# Reshaping a minibinder against bacterial superoxide dismutase

The starting design is a 78-residue minibinder that lays a four-stranded sheet across the helices and loops of a bacterial superoxide dismutase. All structures and binding outcomes here are computed predictions, not measurements.

Target sequence: MAYEVQVGLRPKDLHGISEEQIAQHWKLYEGYVAQVNALRSELESLRREGKGNTPLYADRRRRFGFEYNGMVLHEYYFGNLKADTAELKETSELYKLLVAQFGGFDQFREDFLACGGTRSIGWAILAFDPQLGVVNNHFVQVHEEGNVAGFIPLLVMDVWEHAYMVDYGATGRPQYMQAFWRNVNWPIVEKRFAEAVRGAIPRRY

Starting design: MRMTLEEFVDKFAEKHGLEVTNVEEFDGKISFEADGSTYVVSILGLSDDPADDLFNLFQLTPDGDLHDRFITQEEILN

Here is the predicted structure of the unmutated complex.
């Protein structure tokens, strides 16, 4: 019943995102997994002791969501990074949807990167609305504000300083986002989209 | 009284006995160096009571470790 570090998600040999940057960022991801397990165990103990009405339980319950989102978003993020992958084909249904909604693939790219340039810390996420069959770019502050219940992440870009500080320094988010775009694992993004359209919950890898 | 990012940096340095260098303000944030680490501080949220204003303090250590800390105005002052 313990959550596990998904070792197969760790990307290798990325372009413009160094092995040192990934190694240090990966340590943070491991930390989220550890915290989720610790909080899950602590919350279970508090429940069994009848302490659900305590401030400690409430604090731990709020933290559980934060740490869980941190774990999940990092898994989506690492999972959609891979060097030298195929580009999204113009014949794919995802490509056609992006063109229809944004006016062109370049226009989608511009809007996604603008989303990632939001003056905050968090995530830029291309997400699918399974009820309406459309996509949107969302900025999620920290790990929480801007997550839409029931929306399915397709492409996830971490824009916390911890994602780029090693390679690009404090003011280097724009350069990092260019590097991120070079390493998008479009086959995985397309797979997530296909599964979401079928009504399945896509795997984070 | 509401603390600015510059005041946060000054207070952080004072509290921990640090000499701050390479201070740079950009995009509503301040980066600085102290004791071999690189820091970035930003405001995450303002409250009705300034004591509850929330800051994010990012740190890259000399050993390459990454830290994110959420610190209230009250916490940095005490």

In the middle of the sheet, the binder's F58 rests on target E161, H162 and M165. On the fourth strand, binder L66, D68 and F70 cover a stretch running from target Q24 past H162 to W160. A binder loop supplies K29, which forms a salt bridge with target E161.

Each trial makes one or more swaps in the parent, meaning the best design so far.

## Trial 1: E24→T/F26→L/S31→T/D68→V

Binder F26 lies against target A170 and T171, which S31 and E24 only graze. Binder D68 touches target W160 and hydrogen-bonds to H162. The variant should, by prediction, bind far less tightly than the parent.

No reliable pose emerges. Valine cannot keep the aspartate's hydrogen bond, which may matter, but any of the four swaps could contribute.

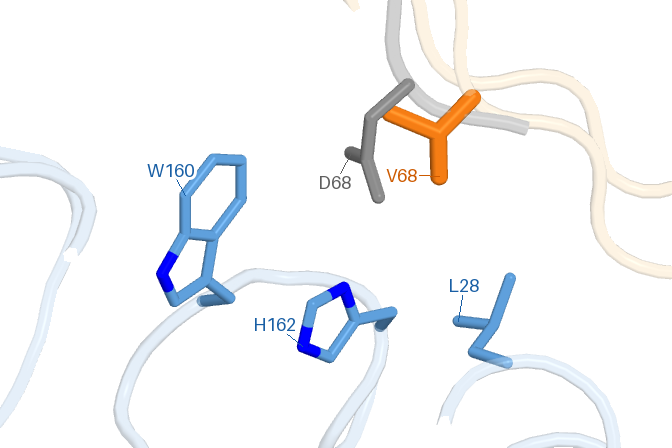
D68→V, with the old side chain in gray, the new one in orange, and target L28, W160 and H162 in blue. Here and below, any dashes link polar atoms that lie close in one sampled model; the text goes by what most predictions agree on, which may be fewer bonds.

## Trial 2: N56→H

N56, on the binder's third strand, touches target I121. With histidine here, we can expect tighter binding, and this variant becomes the parent.

H56 keeps that contact and reaches target W160 as well, while binder L44 picks up target Q141. The flat, larger ring probably covers the hydrophobic patch better than an amide does.

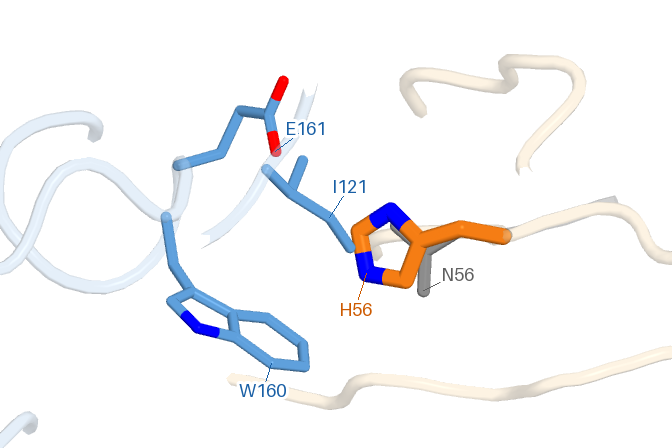
N56→H beside target I121, W160 and E161.

## Trial 3: D27→F/L44→F/F58→D/L66→F

Binder D27 pairs with target R119, and L44 sits on target I121, Q141 and V142. F58 covers the central patch, while L66 meets target Q24, L28 and H162. From what the model says, these swaps likely diminish binding sharply.

The binder cannot be placed with confidence. One suspect is F58→D, which would put a negative charge beside target E161.

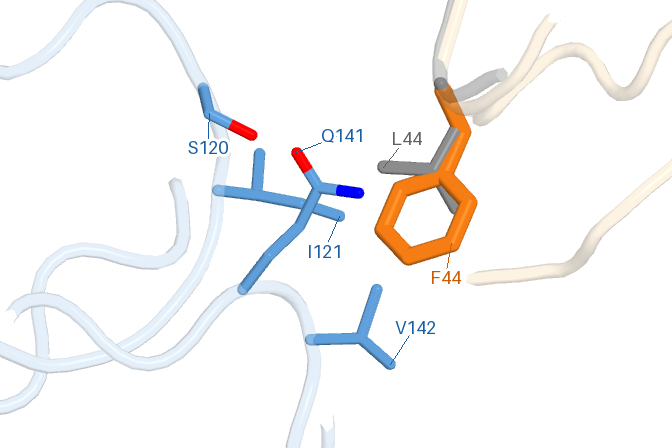
L44→F, overlaid on the parent's pose, with target S120, I121, Q141 and V142.

## Trial 4: D65→K/F70→Y

On the fourth strand, D65 forms a salt bridge with target K27, and F70 nestles against target F66, V142 and W160. As far as predicted binding goes, this pair is detrimental.

K65 gives up the bridge and merely brushes target Q24, while Y70 loses target V142. Either the charge reversal or a hydroxyl in greasy surroundings could be the cost.

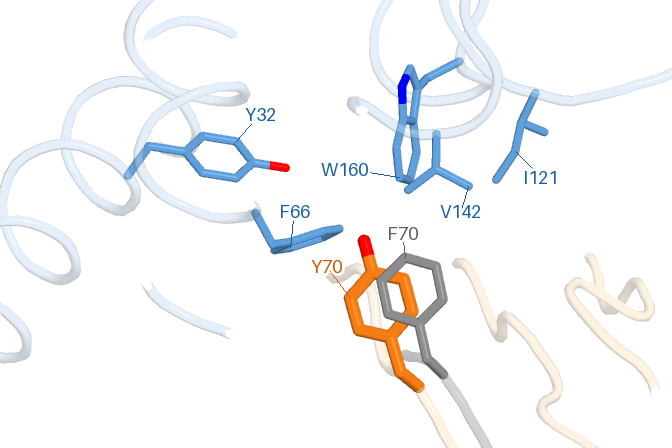
F70→Y among target Y32, F66, I121, V142 and W160.

## Trial 5: L44→A/D65→K

The same swap opposite target K27 now comes with a trim of L44, the second-strand residue on target I121, Q141 and V142. This variant is expected to bind less tightly than the parent.

A44 makes no lasting contact, and the salt bridge is gone again. Nothing appears to replace them, though their separate effects are unknown.

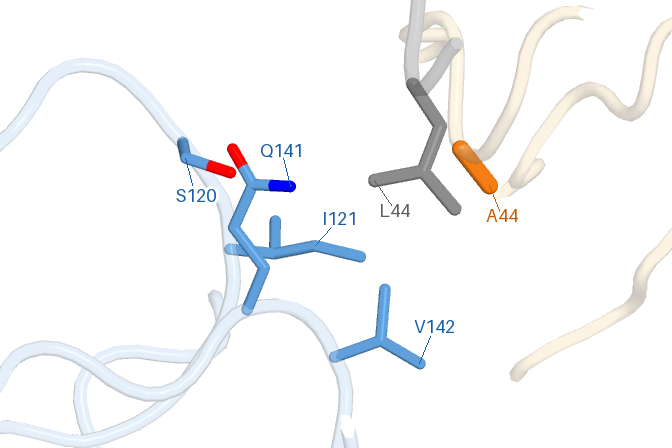
L44→A near target S120, I121, Q141 and V142.

## Trial 6: G28→D/L66→M

The binder's loop residue G28 has no stable partner, while L66 lies on target Q24, L28 and H162. If we introduce both swaps, the prediction is tighter binding, so both carry forward.

D28 forms a salt bridge with target R119, and M66 keeps the leucine's partners, although binder L44 slips off target Q141. The gain could come from the charge pair, from methionine's flexibility, or from both.

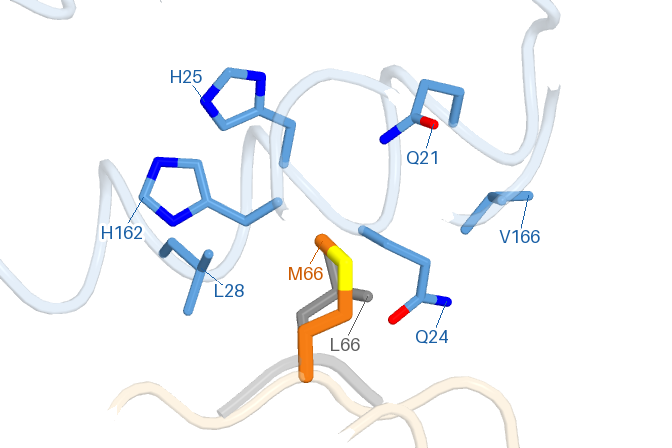
L66→M with target Q24, H25, L28 and H162.

## Trial 7: E24→H/K29→Q/S31→W/G64→T

Binder K29 pairs with target E161 but sits near the like-charged R173. Binder E24, S31 and G64 skim target T171, A170 and Q24, respectively. According to the model, this set likely weakens binding a great deal.

Yet several contacts appear: W31 leans on target A170, T64 hydrogen-bonds to target E20 and Q24, and M66 reaches target H25. H24 holds nothing, and Q29 reduces the salt bridge to a hydrogen bond. That lost charge may count, but the contacts do not readily explain so large a drop.

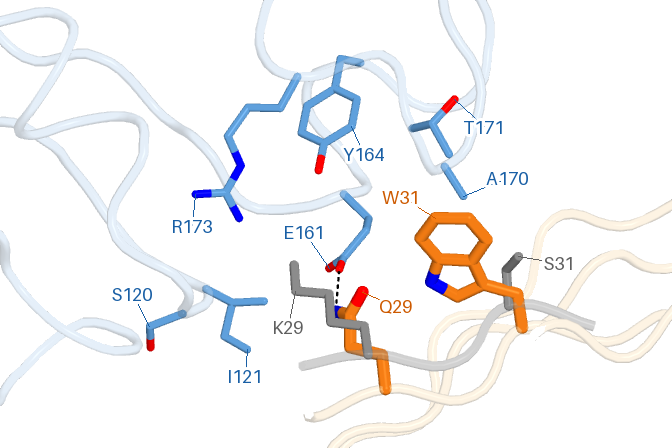
K29→Q/S31→W around target E161, Y164, A170 and R173.

## Trial 8: F26→H/D68→T

F26 covers target A170 and T171, and D68 engages target W160 and H162. For modelled binding, the combination is detrimental.

H26 retains only target T171. Nearby, K29 gains hydrogen bonds to target Y164 and the A170 backbone, and D28 touches target R119 without its salt bridge. T68 stays on target W160 but loses the bond to H162, a plausible cause of the decline.

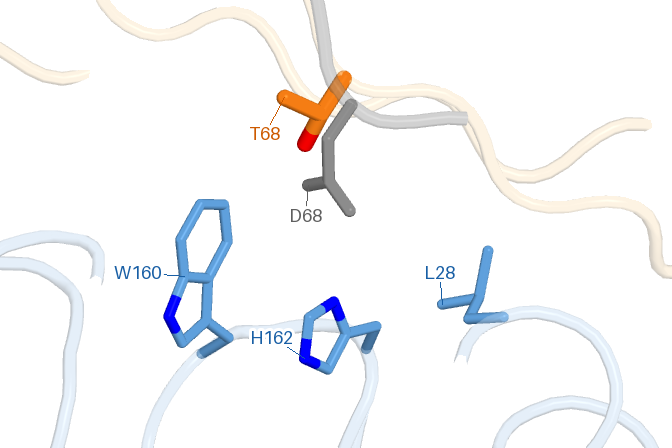
D68→T beside target L28, W160 and H162.

## Trial 9: F26→Y/K29→Q/F58→V/L60→F

In the binder's loop, F26 meets target A170 and T171, and K29 pairs with target E161. On the third strand, F58 and L60 share target M165. The variant is predicted to bind much less tightly than the parent.

There is no trustworthy pose to inspect. Shrinking the central ring while neutralizing the lysine may remove too much support around target E161.

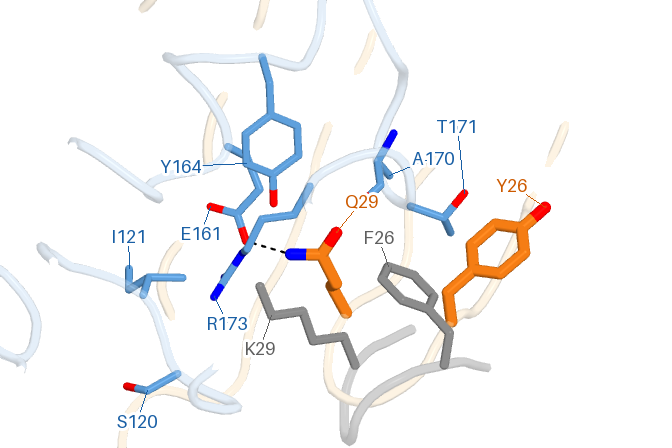
F26→Y/K29→Q near target E161, Y164, A170 and T171.

## Trial 10: E24→S/F26→I/F58→P/D65→E

Binder E24 and F26 face target T171, F58 occupies the central patch, and D65 pairs with target K27. With these swaps, we can expect far looser binding.

P58 hardly reaches target E161 and M165, I26 keeps only target T171, and S24 has no partner. The salt bridges to target K27 and R119 also vanish. Proline is a likely culprit, since it removes the aromatic surface and lacks the backbone NH that strands use to pair.

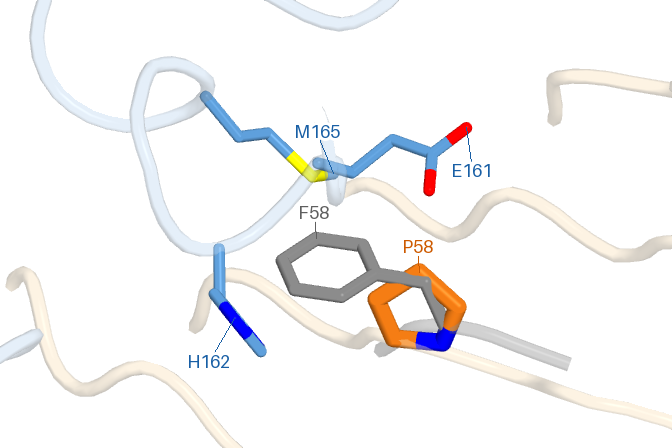
F58→P facing target E161, H162 and M165.

## Trial 11: D68→E

This swap lengthens the binder acid that touches target W160 and hydrogen-bonds to H162. From what the model says, it likely diminishes binding.

E68 keeps both interactions and even adds packing against target H162, so lost contacts are not the explanation. Perhaps the longer chain fits with more strain or costs more to hold still.

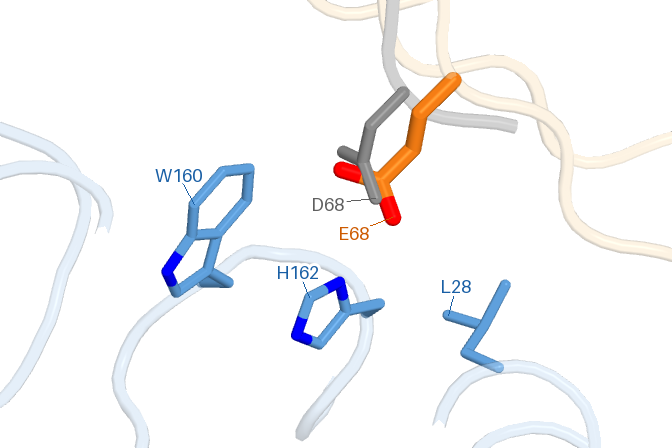
D68→E with target L28, W160 and H162.

## Trial 12: F26→H/L44→A/G64→K/D65→K

F26 rests on target A170 and T171, and L44 on target I121 and V142. G64 grazes target Q24, and D65 pairs with target K27. As far as predicted binding goes, the set is beneficial, and it becomes the parent.

A44 makes a backbone hydrogen bond to target Q141, while both new lysines touch the target only lightly. H26 keeps target T171, and K29 bonds to target Y164 and the A170 backbone, now clear of R173. The salt bridges from binder D28 and D65 are lost, as is L60's packing on target M165.

Three of these swaps appeared in losing trials, so context evidently matters. A better-seated K29 may help, but its new bonds also formed in trial 8, and no single swap can take the credit.

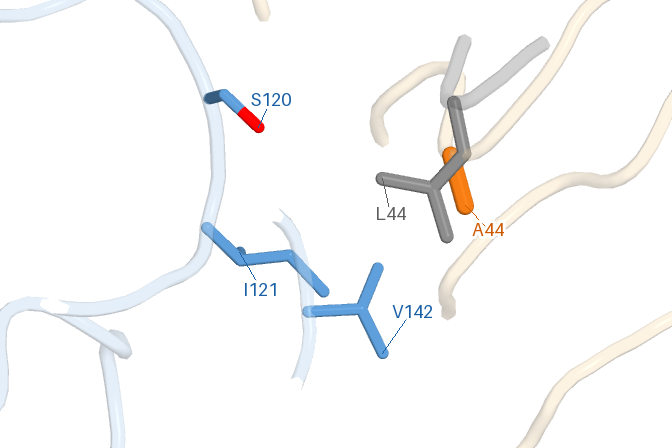
L44→A beside target S120, I121 and V142.

## Trial 13: M66→T

Binder M66 now spans target Q24, H25, L28 and H162. The threonine variant should, by the model's account, bind far less tightly than the parent.

T66 holds only target Q24, through packing and a backbone hydrogen bond. This lone swap suggests that the site needs a long nonpolar side chain to reach across it.

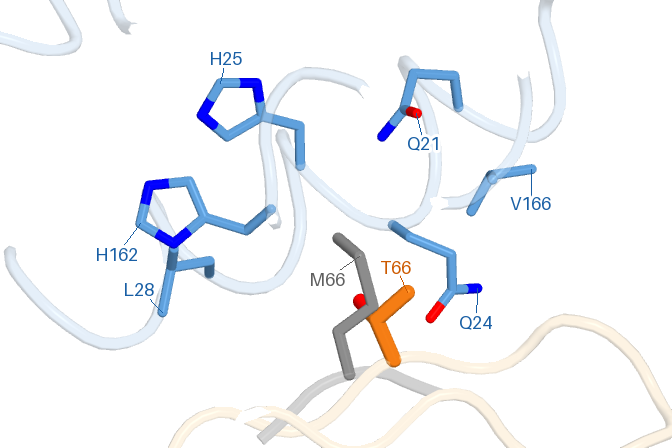
M66→T among target Q24, H25, L28 and H162.

## Trial 14: T38→S/K64→V

T38, on the second strand, touches target M165, and K64 skims target E20 and Q24. If we make both swaps, the computed result is looser binding.

V64 settles on target E20 and V166 and makes a backbone hydrogen bond to Q24, but S38 nearly lets go of target M165. Losing threonine's methyl group, or lysine's charge near target E20, may outweigh the additions.

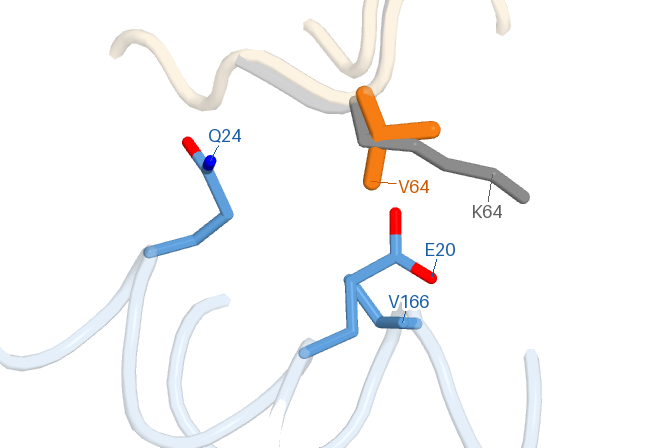
K64→V near target E20, Q24 and V166.

## Trial 15: D28→G/K29→S/I43→A/M66→I

D28 touches target R119, and K29 links target E161, Y164 and A170. M66 fills its site by target L28, while binder I43 has no regular target contact. The model indicates that these swaps likely reduce binding greatly.

G28, S29 and A43 hold nothing on the target, I66 misses target H25, and binder H26, D68 and F70 each lose a partner. Dismantling the lysine's network is probably part of the damage.

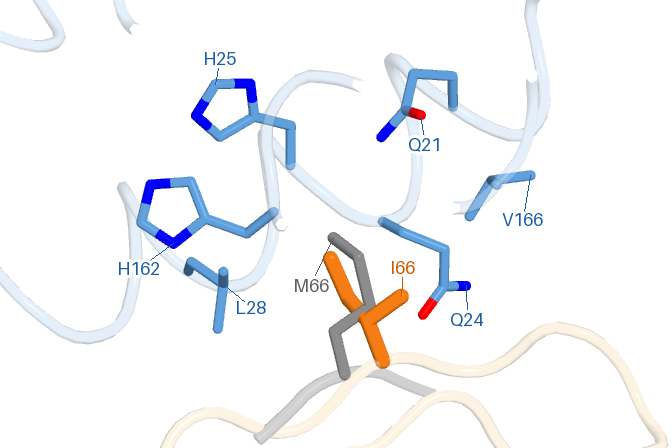
M66→I with target Q24, H25, L28 and H162.

## Trial 16: D28→F/A44→E/F58→L/L60→Y

D28 meets target R119, and A44 bonds to target Q141. F58 holds the central patch, with L60 at the fringe of target M165 and V166. For predicted binding, this set is severely detrimental.

The model finds no convincing placement. Every replacement of F58 has accompanied a large loss, which suggests that its ring matters, though other swaps always came along.

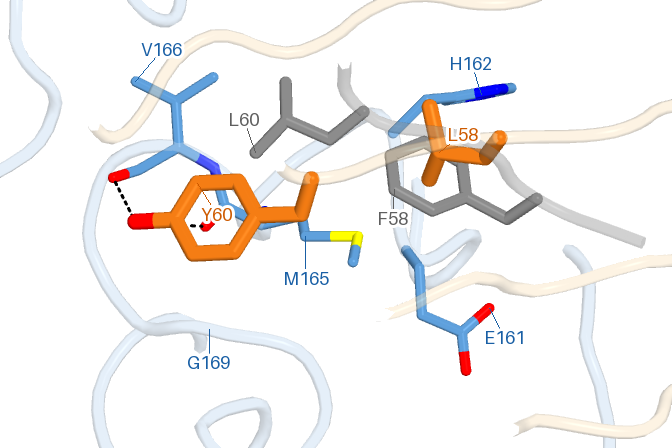
F58→L/L60→Y by target E161, H162, M165 and V166.

## Trial 17: V40→K/H56→W/M66→T/D68→E

V40 lies on target E161 and M165, H56 on target I121 and W160, and both M66 and D68 touch target H162. This variant is expected to bind much less tightly than the parent.

The binder shifts. K40 forms a salt bridge with target E161, which W56 also reaches, and E68 hydrogen-bonds to target Y32 and H162. However, T66 holds only target Q24, and the binder's loop loses its packing on target R119 and T171. M66→T and D68→E each hurt alone, so they probably contribute here.

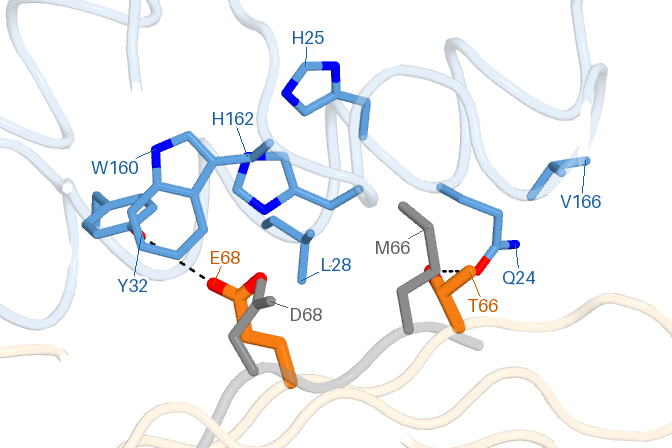
M66→T/D68→E amid target Q24, L28, Y32, W160 and H162.

## What this target wants

The best design comes from trial 12 and carries F26→H/G28→D/L44→A/N56→H/G64→K/D65→K/L66→M. It is predicted to bind far better than the start, with a confidently modelled interface.

Final design: MRMTLEEFVDKFAEKHGLEVTNVEEHDDKISFEADGSTYVVSIAGLSDDPADDLFHLFQLTPDKKMHDRFITQEEILN

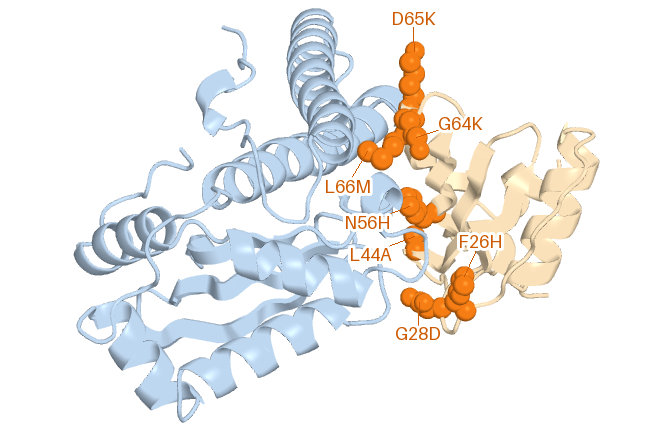
The final complex, with the target in pale blue, the binder in pale orange, and side chains that differ from the start as orange spheres.

The predictions favor a sheet bearing rings and long nonpolar side chains: F58 over target E161, H162 and M165, F70 against target F66, V142 and W160, and M66 reaching from target Q24 to H162. Single swaps give the clearest guidance, preferring histidine to asparagine at binder position 56, methionine to threonine at 66, and aspartate to glutamate at 68.

Around that core, they favor keeping K29 paired with target E161, acidic loop residues near target R119, and T38 and V40 on target M165. Binder positions 26, 44 and 65 can change in the right combination.

They argue against shortening binder position 66 to threonine or replacing D68 and, less directly, against giving up the ring of F58 or the charge of K29. In these predictions, extra contacts at the rim do not make up for disturbing those positions.